# Fitting a minibinder to a Cellulomonas peptidase, one side chain at a time

A protein surface that mixes nonpolar and charged groups poses a double problem. A binder must cover the nonpolar parts closely enough to exclude water, while leaving each charge either solvated or paired. The site here, on the peptidase M15B and M15C DD-carboxypeptidase VanY/endolysin from Cellulomonas, presented such a mixture across helices, strands and loops.

The target sequence, which may be one domain of the protein: MRQTRTNGRVPDSELCDLWQRPYRDRADAAESLFSLNALYVARFGEPMCLSSGYRSYEEQAALRRKKGGIAAPAGLSNHGWGLAVDFCSETYAGERGDWLWANAATFGWENPEWARKGGSGYYEPWHWEYKSAVEAMKEAGTS

The starting design, a helical minibinder of 87 residues: MSNFKKQGFSKENVEKAYDAAIEGAKRNIEKGKAKERLEKRLKKAEKDKKEVMEELEEAEKKGKKEEKDKIFWKFVLLLLGLEHLLK

All structures and binding effects described here came from computation, not from experiment. A script chose the edits, all on the binder, and each mutant was compared with the working design, the best one found up to that point.

## 1. Asn13Gly

Asn13Gly, in the binder's first helix, was expected to hurt. The asparagine had rested against target Ala42 and hydrogen-bonded to its backbone, whereas glycine only grazed target Val41 and Ala42. Losing that fit probably mattered, and glycine's flexibility may also have loosened the helix. Asparagine stayed.

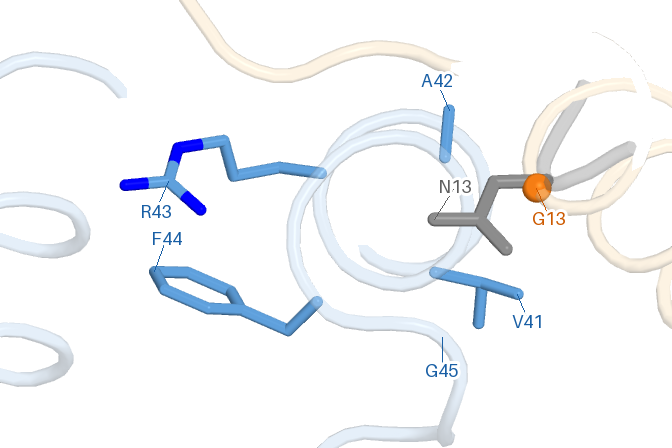
Asn13Gly beside target Val41 through Gly45, with the old side chain in gray, the new residue in orange and target residues in blue. In every panel, a dashed line is a polar contact in that particular model; the description keeps to bonds found in a majority of the models.

## 2. Phe9Val

With Phe9Val, the modelled interface deteriorated. From a loop ahead of the first helix, the phenylalanine had lain across target Leu39, Ala42 and Arg43. Valine, apparently too short to span the gap, made no lasting contact. Binder Gln7 settled against target Arg43, but that did not make up the loss, and the edit was dropped.

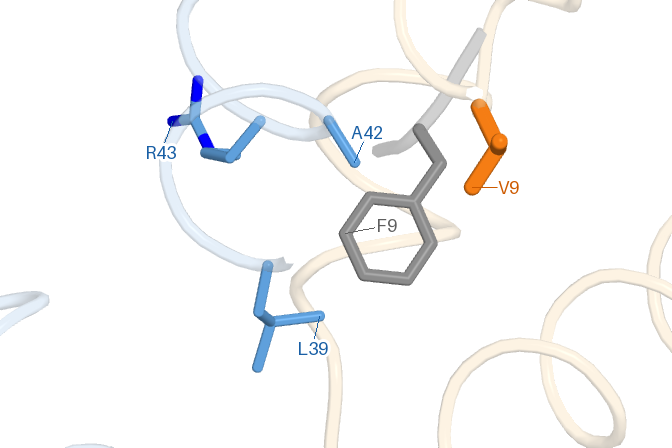
Phe9Val with target Leu39, Ala42 and Arg43.

## 3. Phe9Tyr

Phe9Tyr left predicted binding about where it was. Tyrosine preserved the aromatic ring and covered the same target residues, Leu39, Ala42 and Arg43. Its hydroxyl brought no evident advantage, so the working design kept phenylalanine.

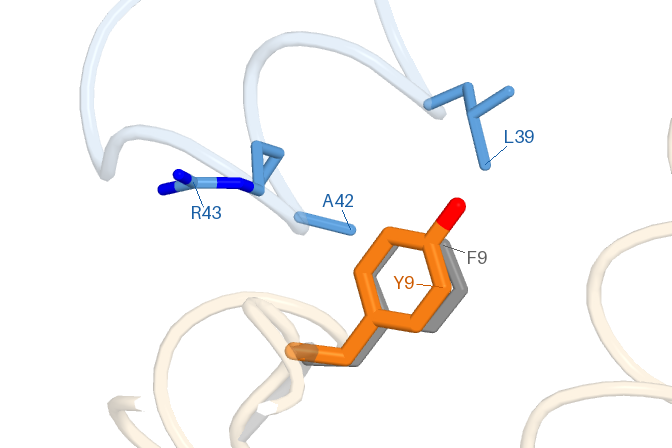
Phe9Tyr alongside target Leu39, Ala42 and Arg43.

## 4. Lys31Leu

The modelled interface deteriorated sharply with Lys31Leu. This first-helix lysine had formed a salt bridge with Asp17, on a target strand. Leucine found no stable partner, and the binder adopted a different pose. A nonpolar side chain cannot balance a carboxylate, and the charge pair may have helped position the binder. Lysine was retained.

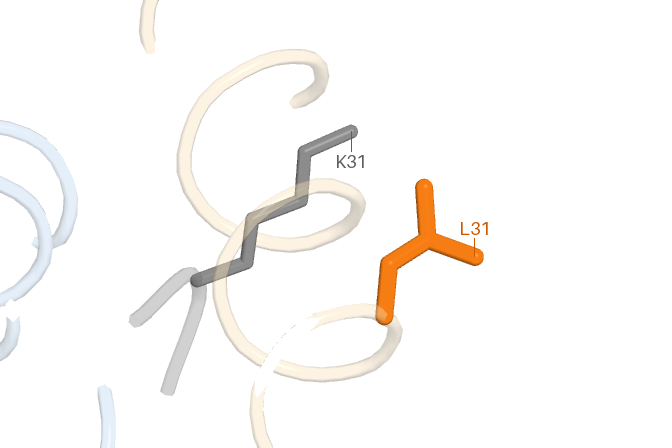
Lys31Leu with the old binder laid onto the new pose, and no target residue near enough to draw.

## 5. Asn13Asp

Asn13Asp was expected to hurt badly. Aspartate still touched target Ala42 but lost the hydrogen bond to its backbone. Nearby, target Arg43 lost both its backbone hydrogen bond with binder Gln7 and its contact with binder Phe9. Aspartate resembles asparagine in shape, but it carries a negative charge and lacks the amide's hydrogen-bond donor, differences that may have unsettled the neighboring loop. The mutant was discarded.

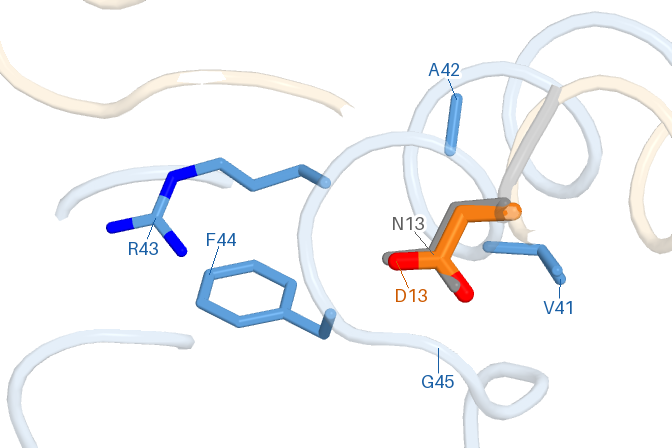
Asn13Asp next to the target stretch from Val41 to Gly45.

## 6. Ala17Ile

Under Ala17Ile, the modelled interface deteriorated severely. The alanine, in the first helix, had nestled against target Ala38 and Val41. The mutant could not be placed reliably on the target, so its contacts were unknown. Plausibly the helices approached too closely here to admit a bulky, branched side chain. Alanine remained.

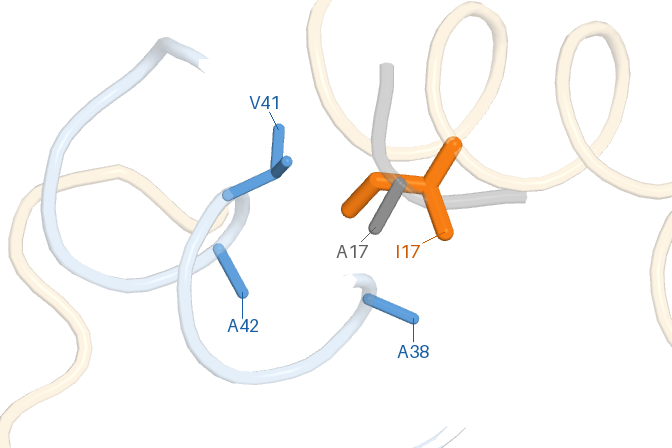
Ala17Ile with target Ala38, Val41 and Ala42.

## 7. Gly24Ser

Gly24Ser was expected to help. Glycine, farther along the first helix, had only brushed target Phe34, while serine sat against it. Binder Arg41 also exchanged its salt bridge with target Glu31 for a hydrogen bond to that residue's backbone. The small side chain probably filled a gap, and replacing glycine may have steadied the helix. This mutant became the working design.

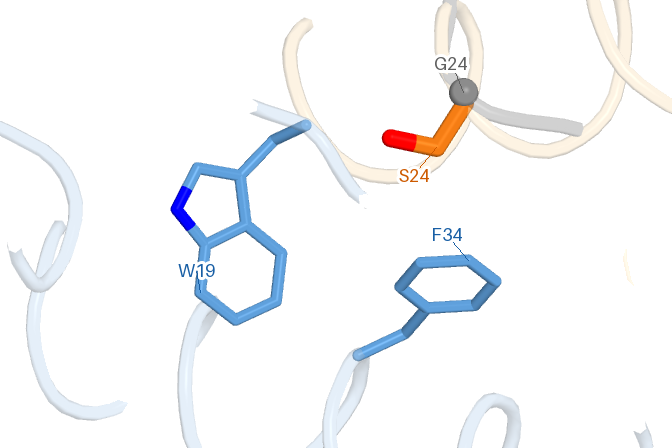
Gly24Ser near target Trp19 and Phe34.

## 8. Phe9Leu

Phe9Leu made the modelled interface deteriorate greatly. Leucine reached target Ala42 and Arg43 but, unlike phenylalanine, missed Leu39. Binder Phe4 gained contact with target Thr106, and binder Arg41 recovered its salt bridge with target Glu31, yet these did not compensate. Nonpolar character alone seemed insufficient in this design, where the ring covered more of the patch. Phenylalanine was kept.

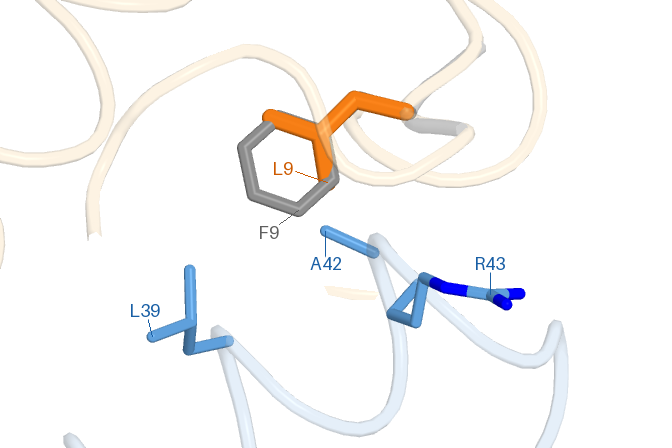
Phe9Leu beside target Leu39, Ala42 and Arg43.

## 9. Asn13Val

Asn13Val was expected to hurt considerably. In the current working design, asparagine simply leaned on target Ala42, and valine did likewise. The differences lay elsewhere: binder Gln7 lost its backbone hydrogen bond with target Arg43, and binder Phe9 left target Leu39 and Arg43.

Binder Lys16 and Ser24 gained hydrogen bonds to the target backbone at Gly45 and Asp17, respectively, and binder Leu38 met target Cys16. These scattered changes suggested that the binder had shifted at the loop's expense. The edit was not kept.

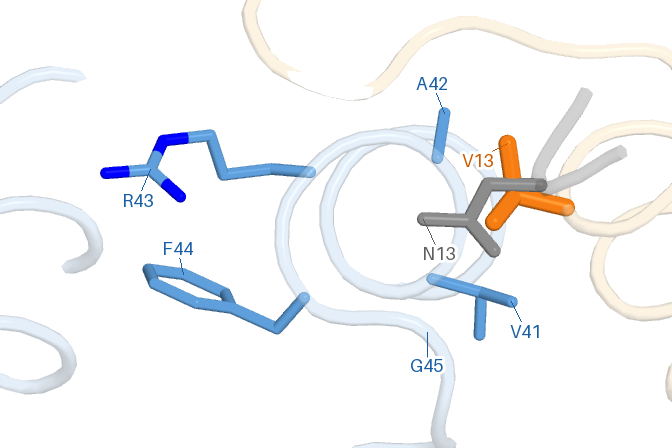
Asn13Val with target Val41, Ala42, Arg43, Phe44 and Gly45.

## 10. Lys31Leu

Tried on the design carrying Ser24, Lys31Leu was again expected to hurt a great deal. The salt bridge with target Asp17 vanished, and leucine offered no steady replacement. Binder Phe9, far away along the chain, also lost its hold on target Leu39, Ala42 and Arg43. The charge pair thus appeared to support distant packing, and lysine stayed.

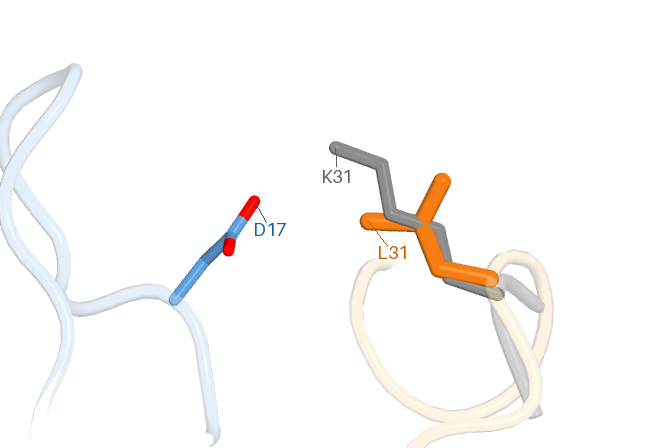
Lys31Leu and target Asp17.

## 11. Gln7Thr

The modelled interface deteriorated markedly with Gln7Thr. Threonine kept this loop position's backbone hydrogen bond with target Arg43 and added packing against it, while binder Phe4 reached target Thr106. However, binder Phe9 came away from target Leu39, Ala42 and Arg43. Threonine branches close to the backbone and may have reshaped the loop, trading a broad aromatic contact for lesser ones. Glutamine was retained.

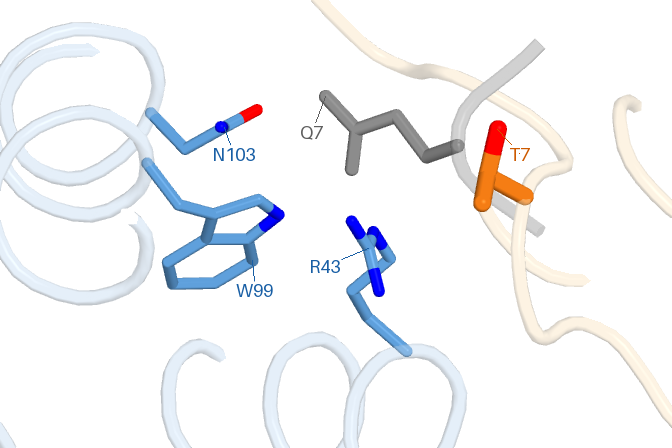
Gln7Thr among target Arg43, Trp99 and Asn103.

## 12. Ala21Leu

With Ala21Leu, the modelled interface improved. Alanine had made no consistent contact, but leucine extended from the first helix to target Phe34 and Ala38. Binder Lys33 also gained contact with target Cys16 and a hydrogen bond to the backbone of target Leu15. The likely benefit was burial of nonpolar surface that a methyl group could not reach. Leu21 joined Ser24 in the working design.

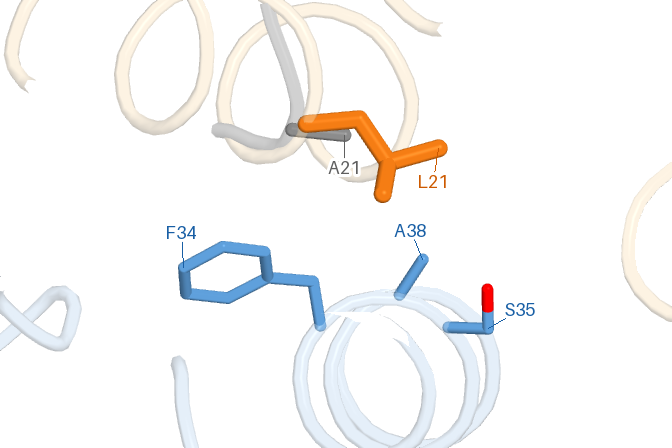
Ala21Leu facing target Phe34, Ser35 and Ala38.

## 13. Phe9Val

On the updated working design, Phe9Val made little predicted difference. Valine again lost the ring's contacts with target Leu39, Ala42 and Arg43, and binder Gln7 lost its backbone hydrogen bond with target Arg43. The contacts did not explain why this was now tolerated, though the added packing around target Phe34 may have reduced reliance on the loop. Phenylalanine remained.

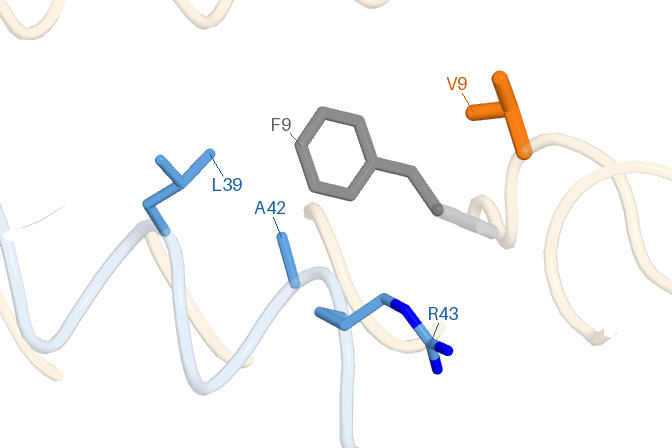
Phe9Val shown with target Leu39, Ala42 and Arg43.

## 14. Leu79Ile

Leu79Ile, in the third helix, was expected neither to help nor to hurt. Leucine had touched target Ala38 and Leu39, whereas isoleucine touched target Ser35, Leu39 and Phe107. Binder Phe75 gained contact with target Leu39 as binder Phe9 lost it, and binder Leu80 left target Thr106. Packing seemed to be redistributed without net gain, and the edit was set aside.

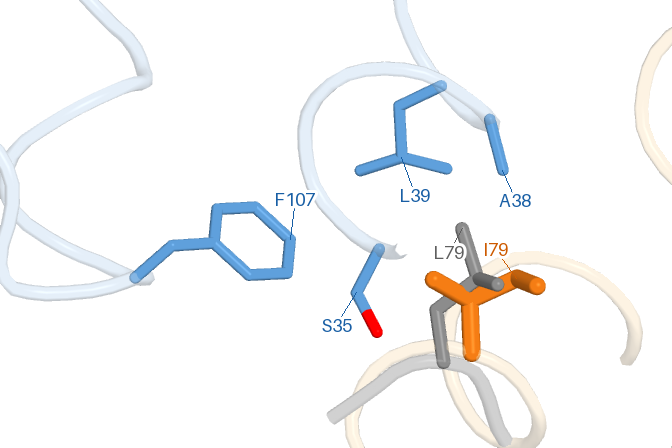
Leu79Ile amid target Ser35, Ala38, Leu39 and Phe107.

## 15. Asn3Asp

The modelled interface was about as good after Asn3Asp. Near the binder's amino terminus, asparagine had only skimmed target Ala102, and aspartate made no persistent contact. Binder Lys33 and Leu38 lost packing against target Cys16 and Glu31, respectively, at no evident cost. The position was probably too peripheral for the added charge to matter, and asparagine stayed.

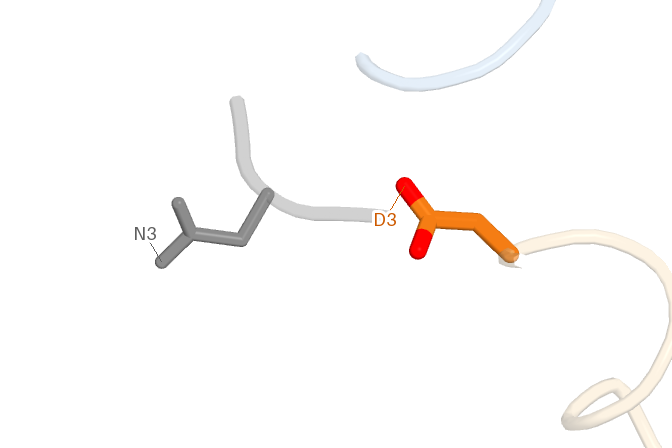
Asn3Asp with the old binder superposed on the new pose, and no target residue within drawing distance.

## 16. Leu80Met

Leu80Met was predicted to be roughly neutral. Both side chains reached from the third helix to target Thr106 and Phe107, as suited nonpolar residues of similar size. Binder Arg37 and Leu79 gained contacts with target Ala27 and Phe107, respectively. Meanwhile, binder Leu21 left target Ala38, and binder Arg41 lost its hydrogen bond to the backbone of target Glu31. The changes apparently balanced, and leucine was kept.

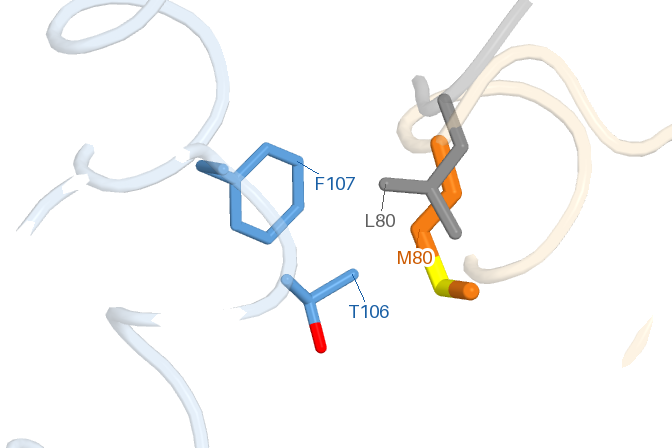
Leu80Met beside target Thr106 and Phe107.

## 17. Lys16Tyr

Predicted binding hardly changed with Lys16Tyr. The first-helix lysine had made only glancing contact with target Val41 and Gly45, and tyrosine lay against both. However, binder Lys33 no longer packed against target Cys16, nor binder Leu38 against target Glu31. Those losses may have offset the local gain, and the edit was not carried forward.

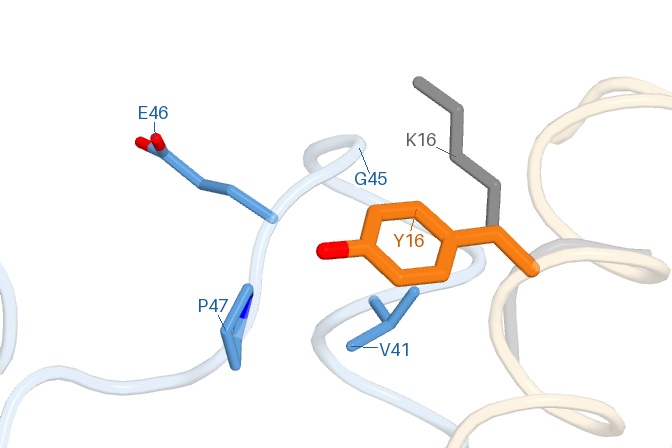
Lys16Tyr with target Val41, Gly45, Glu46 and Pro47.

## What this target wants from a binder

The best design overall was Gly24Ser + Ala21Leu. Its interface was predicted with confidence and was greatly improved over that of the starting model.

Its sequence: MSNFKKQGFSKENVEKAYDALIESAKRNIEKGKAKERLEKRLKKAEKDKKEVMEELEEAEKKGKKEEKDKIFWKFVLLLLGLEHLLK

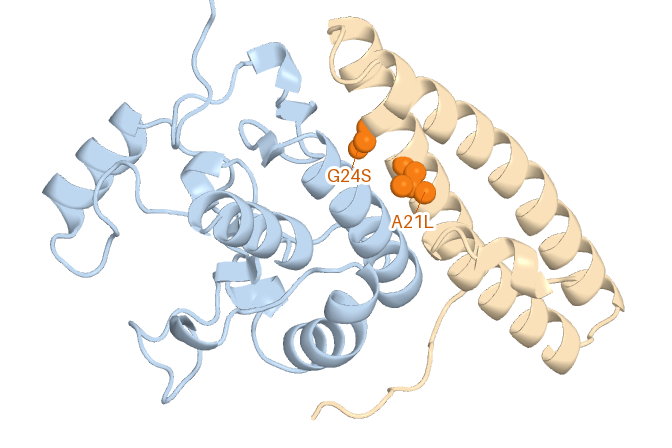
The final complex, with the target in pale blue, the binder in pale orange and the side chains from Gly24Ser + Ala21Leu as orange spheres.

The predictions favored side chains sized to the target helix running through Phe34, Ala38 and Ala42. On the binder, that meant a small alanine at 17, a longer nonpolar leucine at 21 and serine rather than glycine at 24. Asparagine at 13 outperformed glycine, aspartate and valine. In the binder's loop, glutamine was preferred to threonine at 7, and an aromatic ring was the safest choice at 9, although valine was tolerated once Ser24 and Leu21 were present.

They also favored a positive charge at binder position 31, paired with target Asp17. Binder Asn28 and Lys33 met the same target strand, and binder Arg37 and Arg41 met target Glu31, but their importance went untested. Binder positions 79 and 80, near target Leu39 and Phe107, accepted similar nonpolar replacements, and the edits at 3 and 16 mattered little.

The models argued against branched bulk at binder position 17, loss of the charge at 31, and edits at 7 or 13 that dislodged the loop. The predicted gains came from filling unused space beside target Phe34 while keeping the surrounding contacts largely intact.